The target is an acyl carrier protein from Streptomycetaceae, one of the small helical proteins that carry growing acyl chains during fatty acid or polyketide synthesis. Its sequence is rich in glutamate and aspartate, so a binder meets a largely acidic surface.

Target sequence: MHVPPKEKLIEELREFYASELEYPVDVVTADSEFEAELGVDSLHQITLLGWALERYGFSDVIDGLRAPEYATVTAVADLVLSLAEDR

The binder is a nanobody, a single antibody domain that usually holds its target with three loops, CDR1, CDR2 and CDR3. Residues are numbered sequentially along each chain as shown, not by an antibody scheme.

Starting binder sequence: EVQLVESGGGLVEAGGSLRLSCVASGLNLNTFIMAWFRQVPGQEREFVSHIPWIDGRTYYADSVKGRFTISRDNAKNAMYLQMNELKPDDTAVYYCAAFEGSSGGSSGGRPLHFWGQGTQVTVSS

Backbone model:
């Protein structure tokens, strides 16, 4: 259960979000805003964040998180890296 | 029935300009992410530009950045691609596409994706 360097992590997360949203990966940039630019509402954002964290072994961390704090792939990547540092 | 119809393609000399239009019927474009893709026969379809669902930044492939401008006019249910400083490498069939956002999705089903039939752009050297 290894978290790659940030650049590769961002690429993996872009692919994950594009696949789940059924968008071409080119549409999901690292800094695309999930709600304002990609049309992903708050409930869907929380669901996807939970699944993204699970992919890197961070089950059960969703309880204290709010979708607006992690509104881009870059923000999710930074969260994953932060969680990996605490292990 | 949903249709996306491209127009404005044609033959142009290198350094010239064209403006492509994509007009939609059967859907309201204001709930979709809109994009332009292009394809040369025998190659994979290449991303060109997209414009976001509500508010936000326009995005461009590196090969067209600074030369192409995407815009939309929701009142006319249309999207446009202004192509300036055209190069022979820009020769392709250009497709418009629409991708439904999850907030605007139909009754809990899969997001809807639509593609136009394409318009040919040929840039002579």
């Amino acid at each position: 259960m290894h978290v790659p360097p940030k650049e590769k992590l961002i690429e993996e997360l872009r692919e994950f979000y594009a696949s789940e949203l059924e968008y071409p990966v080119d549409v999901v940039t690292a800094d695309s805003e999930f709600e304002a630019e990609l049309g992903v509402d708050s409930l869907h954002q929380i669901t996807l964040l939970g699944w993204a964290l699970e992919r890197y072994g961070f089950s059960d961390v969703i309880d204290g998180l709010r979708a607006p704090e992690y509104a881009t792939v870059t923000a999710v990547a930074d969260l994953v890296l932060s969680l990996a540092e605490d292990r | 029935e949903v249709q996306l119809v491209e127009s404005g393609g044609g033959l142009v000399e290198a350094g010239g300009s064209l403006r492509l239009s994509c007009v939609a019927s059967g859907l309201n474009l204001n709930t979709f992410i809109m994009a332009w893709f292009r394809q040369v026969p025998g190659q994979e379809r290449e991303f060109v530009s997209h414009i976001p669902w509500i508010d936000g930044r326009t995005y461009y492939a590196d090969s067209v950045k600074g030369r192409f401008t995407i815009s939309r006019d929701n009142a006319k249910n249309a999207m446009y691609l202004q192509m300036n400083e055209l190069k022979p490498d820009d020769t392709a069939v250009y497709y418009c596409a629409a991708f439904e956002g999850s907030s605007g999705g139909s009754s809990g089903g899969r997001p809807l994706h639509f593609w136009g039939q394409g318009t040919q752009v040929t840039v002579s050297s």

The starting design has no reliably modelled seat on the target: the prediction doesn't settle on one placement, so none of its residues can be assigned a trustworthy contact. Structures and outcomes here are all computed; nobody has measured an affinity. Each step changes the template, meaning the best design so far, and a variant replaces the template only if it is predicted to bind better.

The first step combines Y59F in CDR2 with S103K in CDR3. The first substitution removes a hydroxyl; the second adds a positive charge. Neither old residue has a dependable contact in the template. Taken alone, the Y59F + S103K variant may well bind the target as tightly as the template, by prediction, and the template stays. The new side chains have no trustworthy placement either, so the structure offers no explanation.

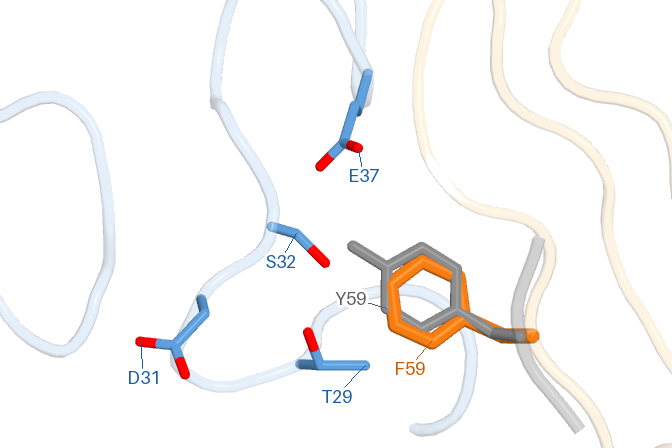
Y59F, with the old side chain in gray, the new one in orange and target residues T29, D31, S32 and E37 in blue. Only one of the repeated predictions is pictured each time, with dashes for its possible hydrogen bonds; the text goes by what most predictions agree on, which may be fewer bonds.

The next step joins H50T and R57N, both in CDR2, with G101W in CDR3. In the template none of the three positions has a contact we can trust. It is H50T + R57N + G101W whose consequences for binding are predicted here: binding worsens, and the template is kept. The variant has no settled pose. A large tryptophan replacing glycine could be hard to accommodate, but three changes came together and the blame can't be assigned.

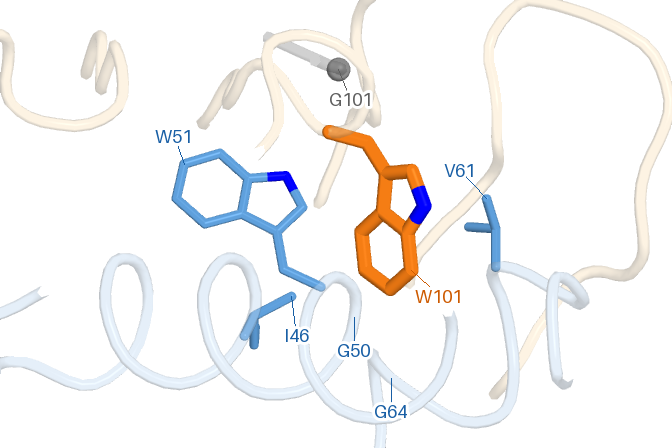
G101W, with the old binder laid onto the new pose, near target residues I46, G50, W51, V61 and G64.

Now D55I in CDR2 is paired with F99V and G101Y in CDR3. The old aspartate, phenylalanine and glycine have no firmly modelled partners. What the D55I + F99V + G101Y variant does to predicted binding, relative to the template, is reduce it; the template stands. No dependable contacts appear, so the cause remains open.

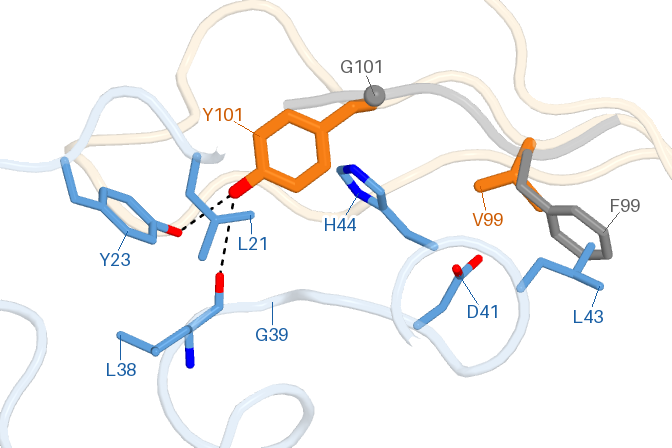
G101Y and F99V, with the old binder laid onto the new pose, near target residues L21, Y23, L38, G39, D41, L43 and H44.

The following step trims I33 in CDR1 by one carbon, I33V, and adds G101N in CDR3. Again, the template shows no reliable contact at either site. Taken alone, the I33V + G101N variant may well bind as tightly as the template, according to the prediction, and nothing is carried forward. Both changes are modest in size, which may be why little happens.

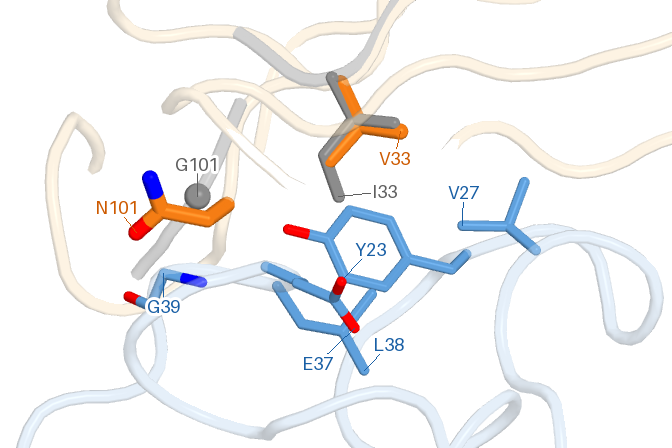
I33V and G101N, near target residues Y23, V27, E37, L38 and G39.

R57N in CDR2 returns, this time with G101S in CDR3. The old arginine and glycine still lack a defined place on the target. It is R57N + G101S whose consequences are predicted here: binding holds, and the template is unchanged. R57N is therefore tolerated in this pairing, though the model can't show why.

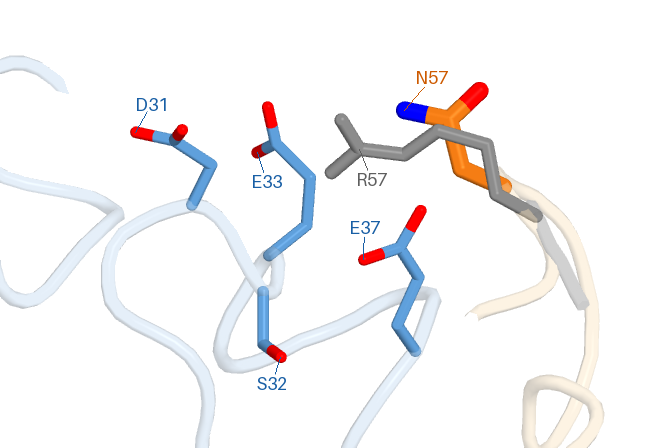
R57N, near target residues D31, S32, E33 and E37.

I33V also returns, now beside R57Y in CDR2, which exchanges a positive charge for an aromatic ring. Neither original side chain has an assigned contact. What the I33V + R57Y variant does to predicted binding is reduce it, so the template remains. Since I33V was tolerated beside G101N, R57Y is the likelier source of the loss, but the partners differ and this is only an inference.

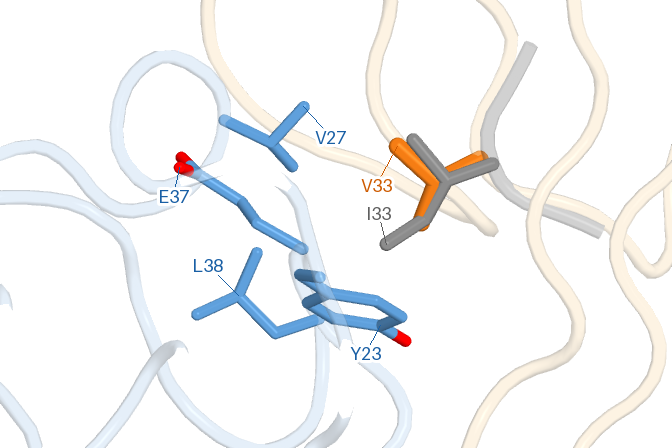
I33V, near target residues Y23, V27, E37 and L38.

Two CDR2 substitutions come next: P52Y, which brings in an aromatic ring with a hydroxyl, and G56R, which adds a positive charge. The template's proline and glycine have no trusted contacts. Taken alone, the P52Y + G56R variant may well bind less tightly than the template, the prediction says, and it is set aside. An extra positive charge is evidently no guarantee of a gain, even against an acidic protein.

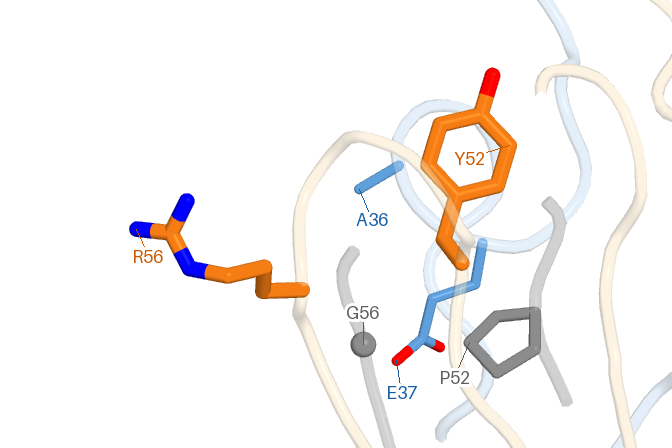
P52Y and G56R, near target residues A36 and E37.

The next step replaces a greasy CDR2 residue with a charged one, I54R, and removes a hydroxyl in CDR3, S102A. Neither old residue has a dependable contact. It is I54R + S102A whose consequences are predicted here: binding holds, and the template stays. Yet contacts now emerge: A102 rests against target L21 and its backbone hydrogen-bonds to Y23, while R54 only grazes A36. These contacts evidently don't suffice for a predicted gain.

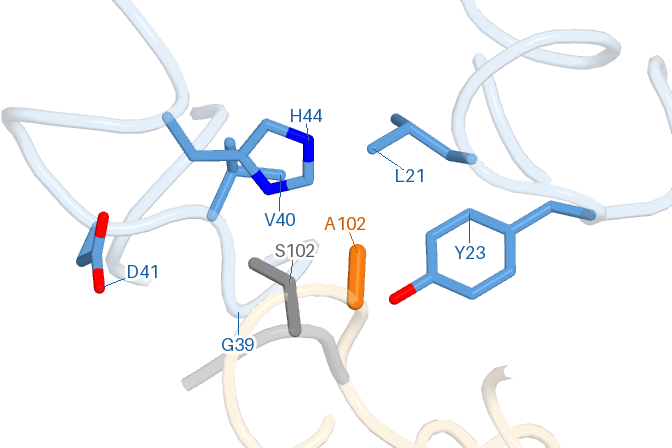
S102A, near target residues L21, Y23, G39, V40, D41 and H44.

R57G in CDR2 is then tried with H113R near the end of CDR3, moving a positive charge from one loop to another. No reliable contact is known for either old residue. What the R57G + H113R variant does to predicted binding, relative to the template, is essentially nothing; the template is retained. The new residues aren't confidently placed, so there is no structural reason to give.

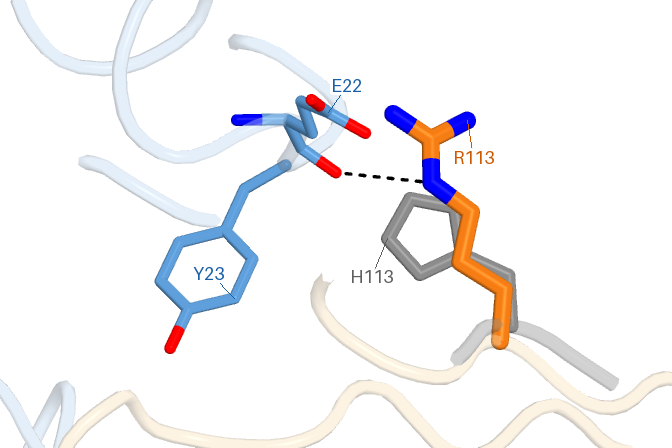
H113R, near target residues E22 and Y23.

Both substitutions now fall in CDR3: F99L swaps an aromatic side chain for an aliphatic one, and G101F does away with a glycine. The template gives no firm contacts for either. Taken alone, the F99L + G101F variant may well bind less tightly than the template, in the model's estimate, and is dropped. A bulky ring at 101 may fit poorly, as with tryptophan and tyrosine, but each of those also had company.

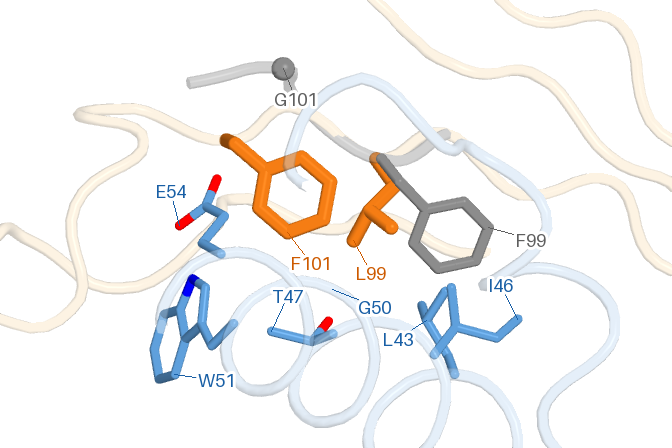
G101F and F99L, with the old binder laid onto the new pose, near target residues L43, I46, T47, G50, W51 and E54.

Three CDR3 substitutions follow: G101R, S102A and R110I. The old residues have no assigned partners on the target. It is G101R + S102A + R110I whose consequences are predicted here: binding improves, and all three are carried into the new template. R101 lies against target G39, A102 again meets L21 and hydrogen-bonds to Y23 through its backbone, and I110 lightly touches E22. S102A gave no gain beside I54R, so the arginine or the isoleucine may matter more, but the trio isn't separated.

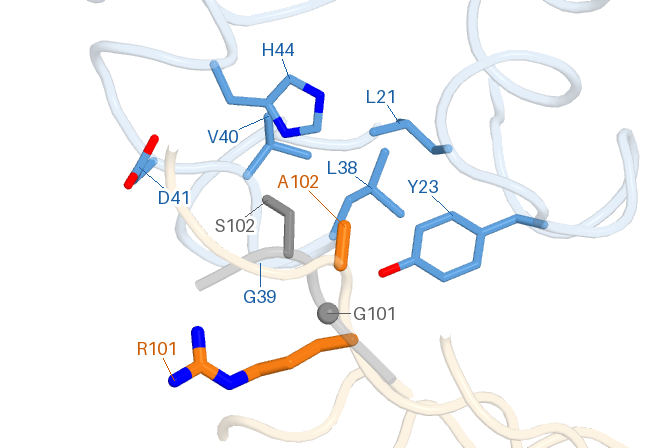
S102A and G101R, near target residues L21, Y23, L38, G39, V40, D41 and H44.

From this template, N30S in CDR1 joins P52Y in CDR2 and P111T in CDR3. N30 has no lasting contact, P52 lies against target E37, and P111 against E22. What the N30S + P52Y + P111T variant does to predicted binding is reduce it, by a large margin, so the template is kept. The confident placement disappears, and with it any contact that could identify the culprit.

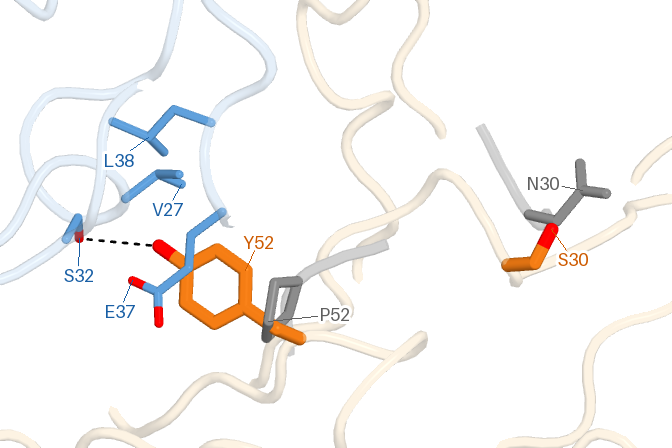
P52Y and N30S, near target residues V27, S32, E37 and L38.

P111T is tried again, now with T58I in CDR2. P111 still leans on E22, while T58 has no steady contact. Taken alone, the T58I + P111T variant may well bind more tightly than the template, by prediction, and both substitutions are carried forward. The T111 side chain hydrogen-bonds to the backbone of L21 and packs against E22 and Y23; I58 still touches nothing steadily. The binder also shifts: F32 gains L38 and G39, and the R101 side chain gains a hydrogen bond to L21's backbone, while I33 loses Y23 and L38 and H50 loses its hydrogen bond to V27's backbone. Threonine's polar hydroxyl plausibly helps, although T58I came along.

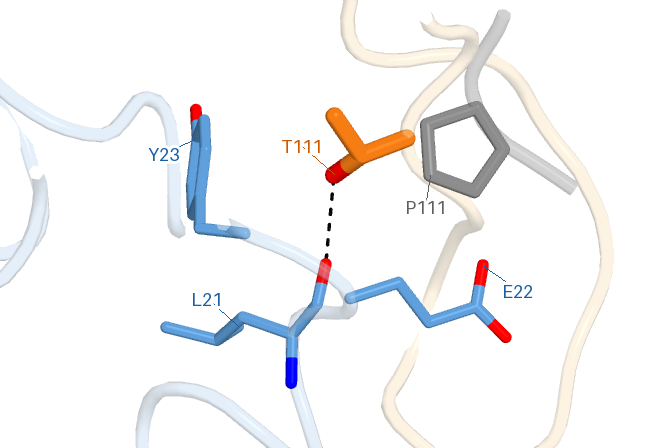
P111T, near target residues L21, E22 and Y23.

P52Y comes back with a CDR2 neighbor, W53L. In the shifted template neither P52 nor W53 has a steady contact. It is P52Y + W53L whose consequences are predicted here: binding improves, by a large margin, and both enter the template. The Y52 side chain hydrogen-bonds to S32 and to V27's backbone, and packs on E37; L53 remains without steady contact. I33 regains Y23, while R57 gives up packing on D31 and a backbone hydrogen bond to E37. D55 now sits against E37, an unfavorable pairing of like charges. Tyrosine's mix of ring and hydroxyl suits this spot, it seems, though W53L isn't isolated.

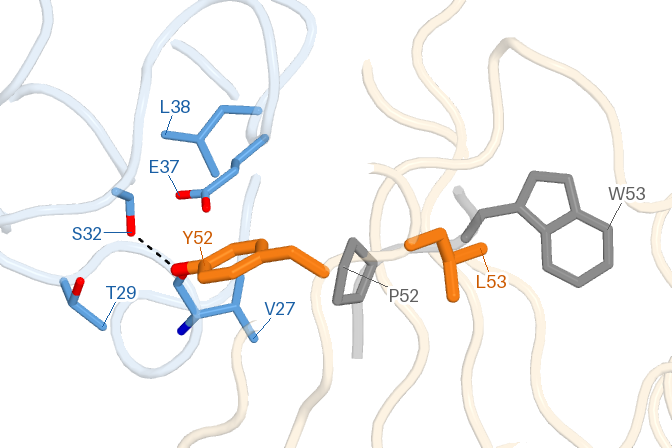
P52Y and W53L, near target residues V27, T29, S32, E37 and L38.

The next step tests Y59H in CDR2 with R101K in CDR3. Y59 packs on T29; R101 packs on Y23 and G39, and its side chain hydrogen-bonds to L21's backbone. What the Y59H + R101K variant does to predicted binding, relative to the template, is reduce it, and severely; the template stays. The confident pose is lost. Lysine keeps the positive charge, so charge alone may not replace arginine, but Y59H could share the blame.

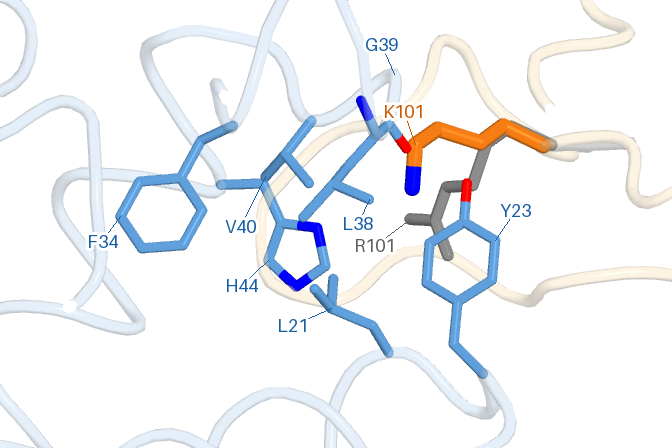
R101K, with the variant laid onto the earlier design's pose, near target residues L21, Y23, F34, L38, G39, V40 and H44.

I54L in CDR2 is combined with F99H and R101H in CDR3. I54 packs on A36, F99 on Y23 and P24, and R101 has the contacts just described. Taken alone, the I54L + F99H + R101H variant may well bind far less tightly than the template, the prediction suggests, and it is rejected. No trustworthy placement survives. Histidine is more polar than phenylalanine and less strongly basic than arginine, so either CDR3 change could hurt.

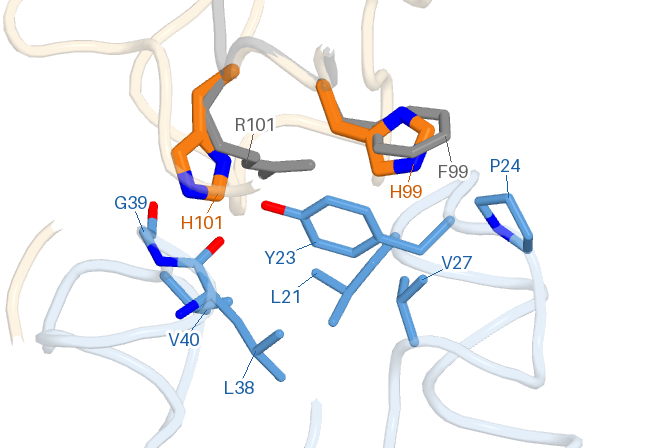
R101H and F99H, with the variant laid onto the earlier design's pose, near target residues L21, Y23, P24, V27, L38, G39 and V40.

The last step pairs I33S in CDR1 with H50V in CDR2. I33 packs on Y23 and V27, and H50 on V27. It is I33S + H50V whose consequences are predicted here: binding worsens greatly, and the template survives. The pose is again lost. Serine offers much less greasy surface than isoleucine, a plausible contributor, but H50V is not separated from it.

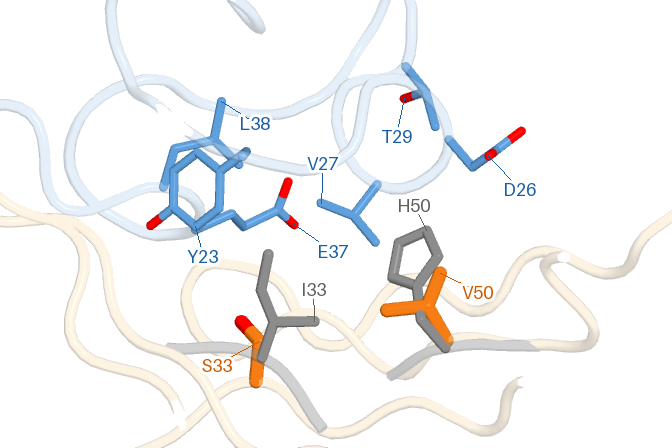
I33S and H50V, with the variant laid onto the earlier design's pose, near target residues Y23, D26, V27, T29, E37 and L38.

The overall best is therefore the template formed by P52Y + W53L, which also carries G101R, S102A, R110I, T58I and P111T. It is predicted to bind far better than the starting design, with a confidently modelled interface.

Final binder sequence: EVQLVESGGGLVEAGGSLRLSCVASGLNLNTFIMAWFRQVPGQEREFVSHIYLIDGRIYYADSVKGRFTISRDNAKNAMYLQMNELKPDDTAVYYCAAFERASGGSSGGITLHFWGQGTQVTVSS

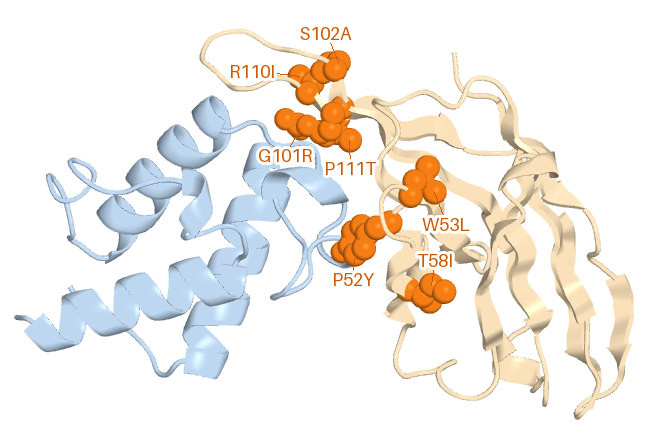
The whole final complex, target in pale blue and binder in pale orange, with the side chains that differ from the start as orange spheres.

What the predictions favor on this target is a greasy core ringed by polar contacts. In CDR1, F32 covers A36 to G39 and I33 meets Y23 and V27; valine at 33 was tolerated once, before a pose was established, while serine appeared in a failed pair. F99 wants to stay aromatic and nonpolar against Y23 and P24: valine, leucine and histidine all featured in losing combinations. In CDR2, tyrosine at 52 serves S32, V27 and E37, but only in the right setting, since it failed in two earlier combinations. R57 forms a salt bridge with E37 in the final model, although asparagine and glycine passed without loss before the pose settled.

In CDR3, position 101 favors arginine, which reaches L21, Y23 and G39. Large aromatics, lysine and histidine there all came with losses, never alone. Threonine at 111 pairs with L21's backbone, again depending on its companions. The things to avoid are bulky rings at 101, polar replacements in the greasy core, and more negative charge near E37, where D55 already sits uneasily; that last caution rests on charge, not on a direct test.